# A minibinder against a Bacillales DNA starvation/stationary phase protection protein

The target, a DNA starvation/stationary phase protection protein: MYIETALNVQVANWSVLYTKLHHYHWYVKGPLFFTLHVKFEELYNEAATVVDDFAERILAIGGKPAASFKEFLELATIEEAKSGLTAEQMVESLVKDYKQIAVELKKLIALAEDNQDYGTADMATTLVENVEKTIWMLSALLAVPVTQ

The starting binder, 91 residues long: HMSPAERHRALAEELKRRLRRASQDPDEEFLYLATLEKVLAYNGIAEARERLGRAIRERAGPVEAGERILSEMSLRNLEIFSRALEVVFSQ

Structure prediction before any mutation:
Amino acid sequence: MYIETALNVQVANWSVLYTKLHHYHWYVKGPLFFTLHVKFEELYNEAATVVDDFAERILAIGGKPAASFKEFLELATIEEAKSGLTAEQMVESLVKDYKQIAVELKKLIALAEDNQDYGTADMATTLVENVEKTIWMLSALLAVPVTQ
Amino acid sequence: HMSPAERHRALAEELKRRLRRASQDPDEEFLYLATLEKVLAYNGIAEARERLGRAIRERAGPVEAGERILSEMSLRNLEIFSRALEVVFSQ
């Protein structure tokens, strides 16, 4: 896989994730509404930053970033949001997506290092560390006992 | 040997200290407050949950709101919450 292609998969994934997180932000209900409503907003703002950072990296290495919904859906490896999920199911969906993104980012790091593209490797390394922390936080919420 | 009232106060104060420590890291603060919201919701403490939720959404003193709520909670609900925190932070 070429570095430009791997970067464009991430532009697409984070674009799909941006919209998924908005969907969850609007529709989340139940016991964790207040904290998840705010957290999903924080996460979609982060996703917007990631899209821009990766698109600009593609430009910096002489490539062409994906820039349409059609291209995002064709390239993305994560799925669009399903309707009607519970808050727990929304969190489970995000954990799955972030785990897939983490795997892909680790492959991108190795590919970038092999090609002496240390700028891309550094960028992806910083992102995977943040993604792993997000996975930890979201996963911890699923394990909560709430009664005696 | 502590009386029930002393155990209640000691647990509430311990949980407030943990909140203050968690508040030094945004991710830990999130986990603490999300756990508190979940416990309040599942145990029917709707008025406190709404006060916490407004403070979180408005970014208007959520740590202070959490501390007031911990002072108001029954010993039973504090024990439920304490156990939930141990599970969450052991992940």

Let us begin with the site. On the target, one helical stretch ran from Phe33 to Glu42, preceded by a loop carrying Pro31 and Leu32. Another ran from Asn130 to Ala143 and led into the tail, Val144 to Gln148. The binder laid helix 2 across both, with helix 3 beside the first stretch and helix 5 beside the tail.

Every structure and binding outcome here was computed, not measured. Each mutant was made from, and compared with, the best design so far.

## Helix 2 and its flanking helices

We start with p.Arg57Tyr/p.Arg76Asn. The binder's Arg57, in helix 3, only grazed target Phe33, Phe34, His37 and Val38, while Arg76, in helix 5, grazed Gln148. This variant was predicted to bind about the same and was set aside. Tyr57 settled against target Phe34 and His37, but packing was lost elsewhere, which may have cancelled any gain.

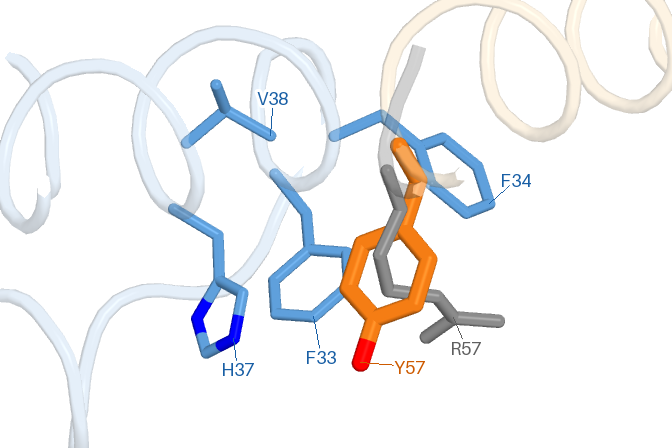
The site of p.Arg57Tyr, with the old side chain gray, the new one orange, and target Phe33, Phe34, His37 and Val38 blue. Each close-up shows one of several predicted models, with close polar atoms joined by dashes; the text counts only contacts that most of the models share.

Next came p.Thr35Ile/p.Ile80Leu. The binder's Thr35, in helix 2, rested on target Val144, and Ile80, in helix 5, on Gln148. Introducing the pair left predicted binding essentially intact, and it was not kept. Ile35 still met Val144, while Leu80 shifted to target Val146 and Thr147. These swaps seemed to rearrange the packing without improving it.

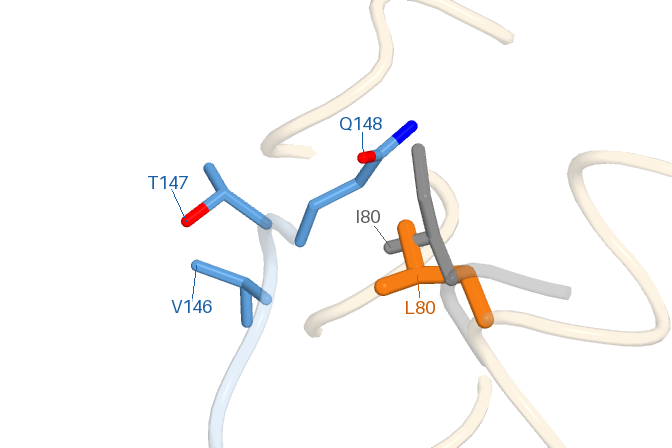
Here p.Ile80Leu is shown with target Val146, Thr147 and Gln148.

Now consider p.Phe30Glu/p.Arg49Met/p.Arg76Tyr. Binder Phe30 lay against target Thr35, Lys39, Met137 and Leu141. Arg49 hydrogen-bonded to the target's Gly30 backbone and leaned on Pro31 and Phe34, while Arg76 brushed Gln148. The predicted effect on binding was strongly negative. No reliable bound arrangement emerged. Putting a charge into a largely hydrophobic patch and removing a hydrogen-bond donor were both plausible causes, but neither was isolated.

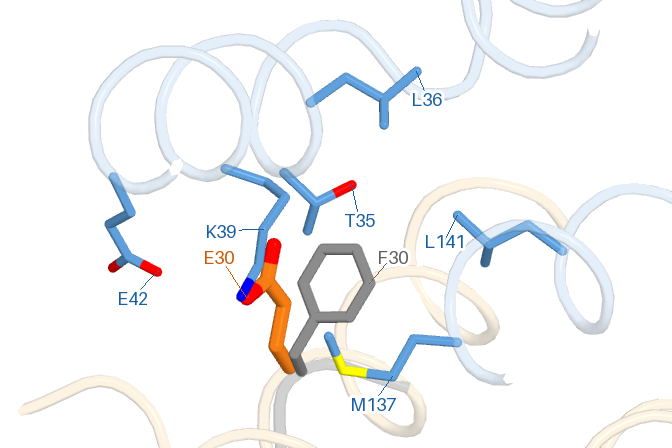
The p.Phe30Glu site, with the mutant laid onto the earlier design's pose, beside target Thr35, Leu36, Lys39, Glu42, Met137 and Leu141.

In p.Ile56Ser/p.Arg76Asn, the peripheral Arg76 changed along with helix 3's Ile56, which sat against target Thr35 and Val38. With these mutations, the binder was expected to grip worse. Ser56 scarcely reached Val38, and Asn76 only skimmed Gln148. Since Asn76 had already appeared in a neutral mutant, losing the isoleucine was the likelier cause.

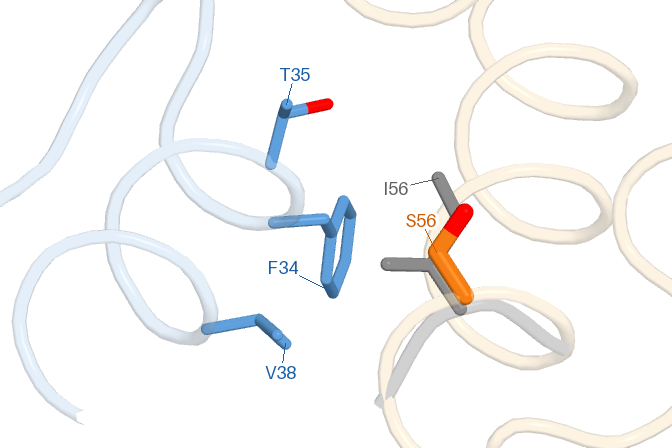
Here p.Ile56Ser is shown with target Phe34, Thr35 and Val38.

Then p.Ile80Pro replaced the helix 5 residue that touched target Gln148. This variant was predicted to bind far better and became the best design so far. Pro80 itself made no lasting target contact, but binder Phe30, Ile56 and Val88 gained contacts with target Leu36, Phe34 and Ala140, respectively. Proline restricts the backbone, so it may have changed how the helices sat, although the local contacts did not explain the gain.

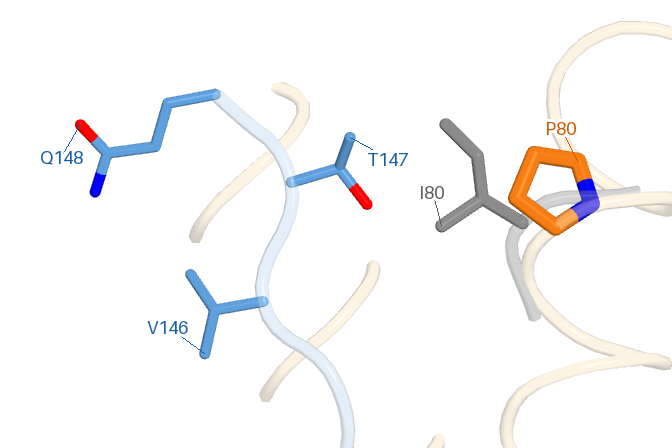
The p.Ile80Pro site beside target Val146, Thr147 and Gln148.

## The middle of the interface

With Pro80 in place, p.Glu37Arg/p.Lys38Arg/p.Tyr42Trp altered helix 2. Glu37 hydrogen-bonded to the target backbone from Phe33 to Thr35, and to the Thr35 side chain. Lys38 bonded to the target's Val144 backbone and lay along Val144 and Val146, while Tyr42 touched Val146 and Gln148. The computed effect was strongly negative, and the binder could not be placed with confidence. Arginine cannot accept hydrogen bonds as glutamate does, which made position 37 a suspect, though the other mutations may have contributed.

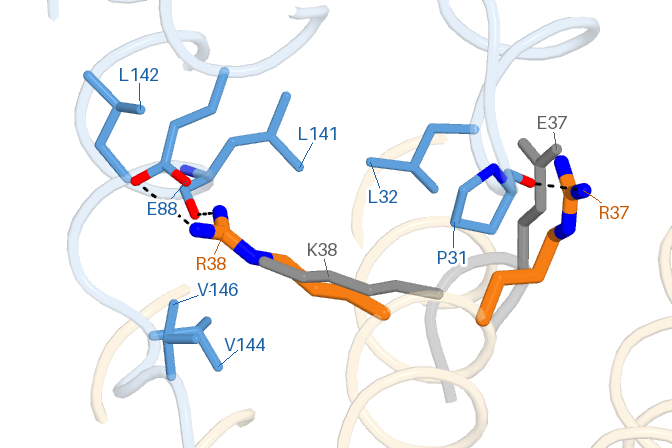
Here p.Glu37Arg/p.Lys38Arg is shown with target Pro31, Leu32, Glu88, Leu141, Leu142, Val144 and Val146.

The mutant p.Asp25Gln/p.Lys38Val/p.Tyr42Asp changed the same two tail-facing residues, plus Asp25, a loop residue salt-bridged to target Lys133. With this set, the modelled grip was weaker. Gln25 lost the bridge, Val38 touched target Pro31, Leu32 and Val144 without a hydrogen bond, and Asp42 kept only Gln148. Any of those losses could have mattered.

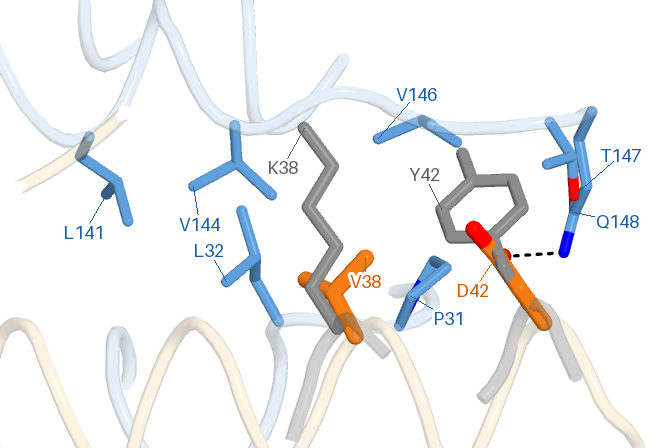
The p.Lys38Val/p.Tyr42Asp sites with target Pro31, Leu32, Leu141, Val144 and Val146 to Gln148.

What about p.Ile56Trp? The binder's Ile56 now rested on target Phe34 and Val38. This variant was predicted to bind far worse. Trp56 met target Thr35 and Val38, and binder Lys38 gained a salt bridge to target Glu88, but binder Glu37 lost its bond to the Phe33 backbone. The bulky ring may have disturbed that neighbouring network.

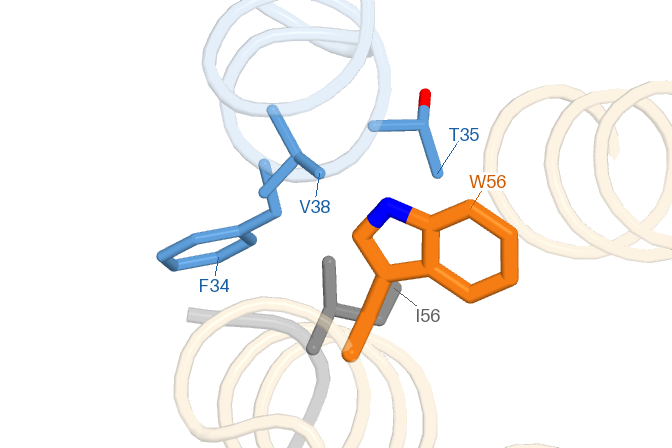
Here p.Ile56Trp is shown with target Phe34, Thr35 and Val38.

## The target helix around Met137

In p.Asp27Tyr/p.Val88Ala, the binder's Asp27, early in helix 2, had formed salt bridges with target Lys39 and Lys133 and touched Met137. Val88, in helix 5, had rested on target Ala140 and Val144. Introducing the pair raised predicted binding, making this the best design so far. Tyr27 lay across target Lys133, Thr134 and Met137, while Ala88 kept only glancing contact. Binder Phe89 reached target Trp136, and Ala34 reached Leu141. Broader packing apparently outweighed the lost salt bridges, including Asp25's, but neither mutation was tested alone.

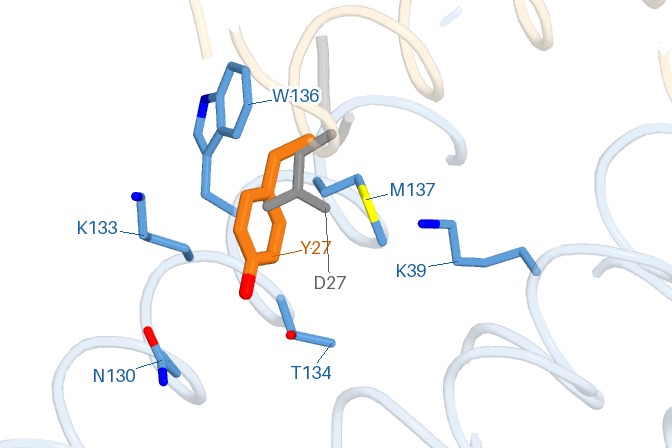
The p.Asp27Tyr site with target Lys39, Asn130, Lys133, Thr134, Trp136 and Met137.

## The target's tail and the Phe34 patch

On that background came p.Thr35Val/p.Tyr42Glu/p.Arg57Met. Binder Thr35 touched target Val144, Tyr42 lay against Pro31 and Val146, and Arg57 grazed Val38. The predicted effect was positive, and all three mutations were carried forward. The binder's Glu42 kept the tyrosine's packing partners and added hydrogen bonds to the backbone and side chain of target Thr147. Met57 settled on target Phe34 and His37, while Val35 hardly reached Val144. The new polar bonds and the methionine packing may both have helped.

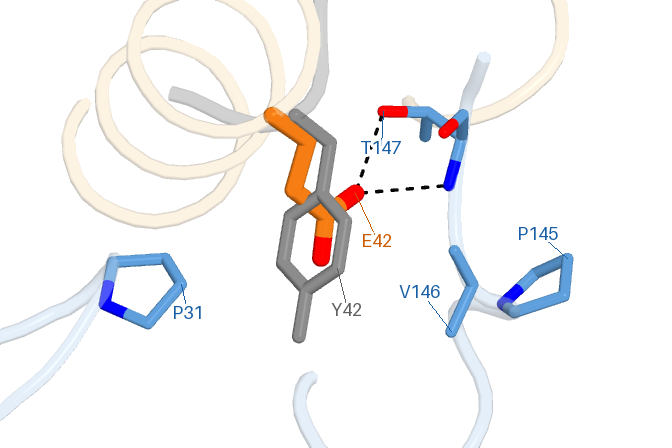
Here p.Tyr42Glu is shown with target Pro31, Pro145, Val146 and Thr147.

Next, p.Ala84Arg changed a helix 5 residue that only skimmed target Val144 and Thr147. With this mutation, the binder was predicted to grip far worse. Arg84 made no firm contact, and some distance away binder Tyr27, Glu28 and Phe30 lost target Thr134, Trp136 and Leu36, respectively. A long, charged side chain beside the largely nonpolar tail may have shifted the whole binder.

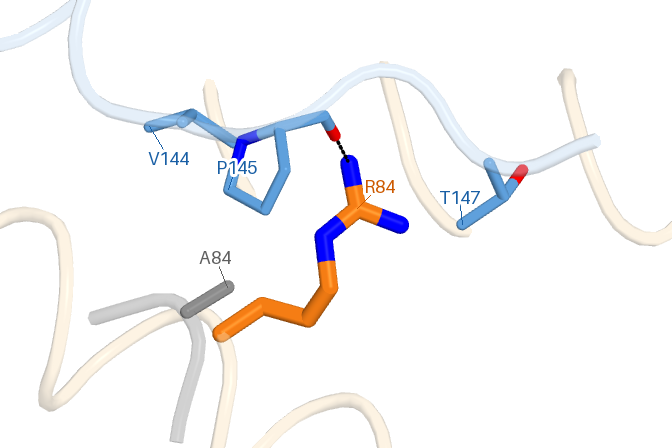
The p.Ala84Arg site beside target Val144, Pro145 and Thr147.

For p.Lys38Val/p.Ile56Thr, the starting contacts were binder Lys38 against target Leu32 and Val144, and Ile56 against target Val38. This variant was computed to bind far worse. Both replacements kept those partners, so the local contacts offered little explanation. Tyr27, Glu28 and Phe30 suffered the same losses as in the previous mutant, which again suggested altered seating.

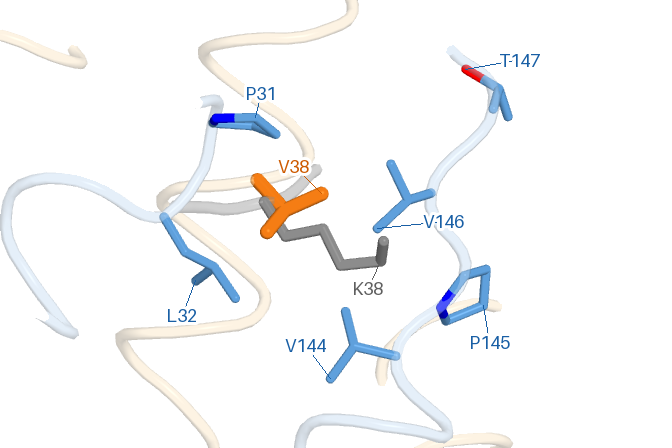
Here p.Lys38Val is shown with target Pro31, Leu32 and Val144 to Thr147.

Take p.Val39Gln/p.Gly53Val. Binder Val39, in helix 2, leaned on target Thr147, and Gly53, in helix 3, just brushed Phe34. Introducing these mutations sharply lowered predicted binding. Gln39 nearly let go of Thr147. Val53 gained contact with Phe34, but binder Phe30, Ala34 and Glu37 each lost some packing. Added bulk at either position may have pushed helix 2 out of place.

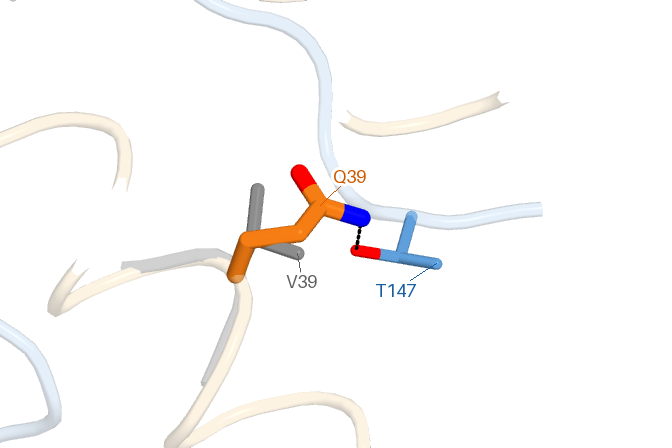
The p.Val39Gln site beside target Thr147.

The single mutation p.Glu42Ala removed the binder glutamate that touched target Pro31 and Val146 and hydrogen-bonded to Thr147. Its predicted effect on binding was negative. Ala42 only grazed the tail, and binder Val39 lost Thr147 as well. Binder Lys38 regained a bond to the target's Val144 backbone, but that apparently could not replace the hold on Thr147.

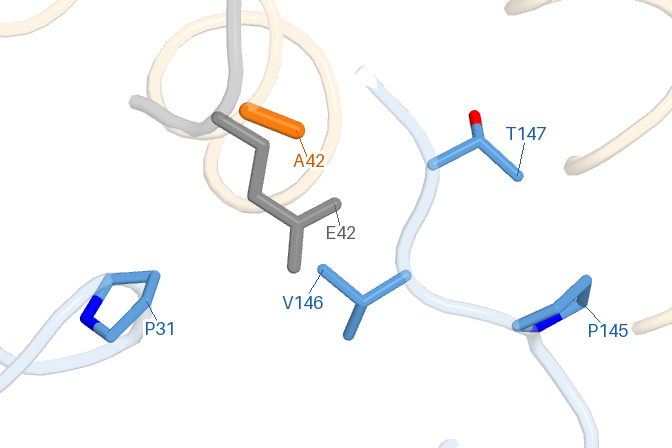
Here p.Glu42Ala is shown with target Pro31, Pro145, Val146 and Thr147.

The same glutamate, with the same contacts, was replaced in p.Glu42His. With histidine, the binder was expected to grip worse. His42 lay against target Val146 and bonded to its backbone, but no longer engaged Thr147 or Pro31. Together with the alanine result, this suggested that the glutamate's particular contacts mattered more than simply having a hydrogen bond to the tail.

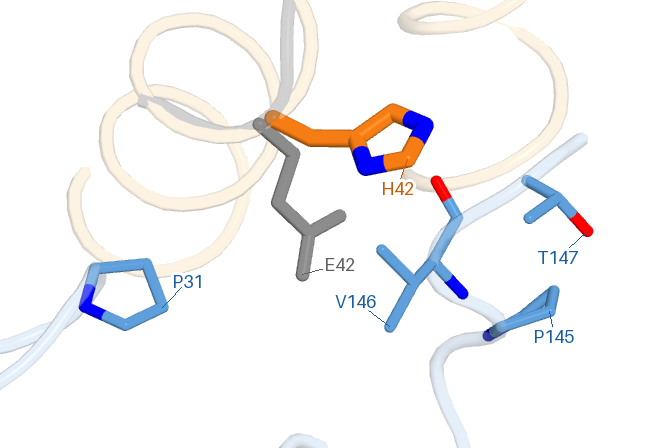
The p.Glu42His site with target Pro31, Pro145, Val146 and Thr147.

One position along, p.Asn43Gln lengthened a binder side chain that hydrogen-bonded to target Thr147 and touched Gln148. This variant was predicted to bind about the same and was not kept. Gln43 only brushed Thr147, while binder Lys38 gained a bond to the target's Pro145 backbone. Either that compensated, or the asparagine's contacts contributed little.

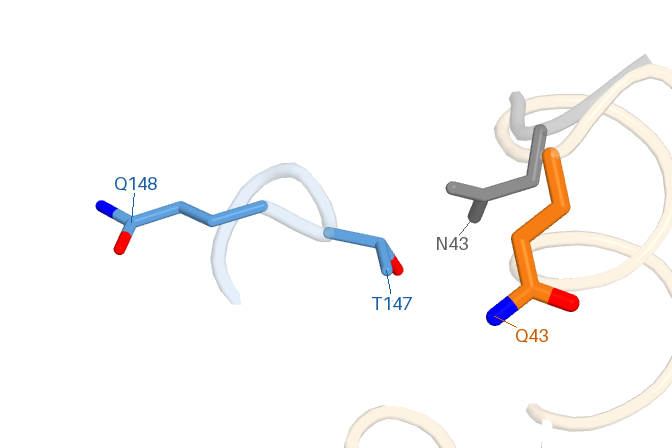
Here p.Asn43Gln is shown with target Thr147 and Gln148.

## The interface as a whole

The best design overall carried p.Asp27Tyr/p.Thr35Val/p.Tyr42Glu/p.Arg57Met/p.Ile80Pro/p.Val88Ala. It was predicted to bind far better than the starting design, with a confidently modelled interface.

Its sequence: HMSPAERHRALAEELKRRLRRASQDPYEEFLYLAVLEKVLAENGIAEARERLGRAIMERAGPVEAGERILSEMSLRNLEPFSRALEVAFSQ

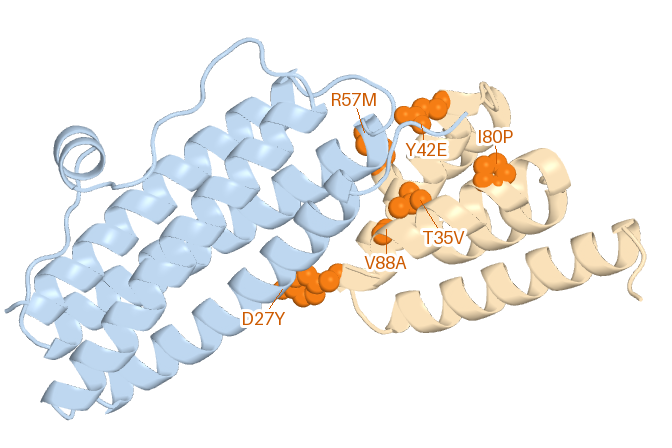
The whole final complex, with the target pale blue, the binder pale orange and the side chains that differ from the start as orange spheres.

So what did this target want? The predictions favored a binder helix 2 with hydrophobic side chains, Tyr27, Phe30, Leu31 and Ala34, against the target surface around Trp136, Met137 and Leu141. They also favored polar side chains that met exposed target backbone: Glu37 at Phe33 to Thr35, Arg49 at Gly30 and Pro31, and Glu42 at Thr147. Of those three, only Glu42 was tested alone, and it outperformed alanine and histidine.

On the binder's flanks, the predictions favored proline at 80 and a medium-sized hydrophobic residue, isoleucine, at 56. Met57 appeared to suit target Phe34 and His37, though like Tyr27, Val35 and Ala88 it arrived alongside other mutations.

The clearest things to avoid were tryptophan at 56 and arginine at 84. Combinations replacing binder Phe30, Glu37, Lys38, Val39, Arg49 or Gly53 also lowered predicted binding, although the blame could not be assigned to any one of them.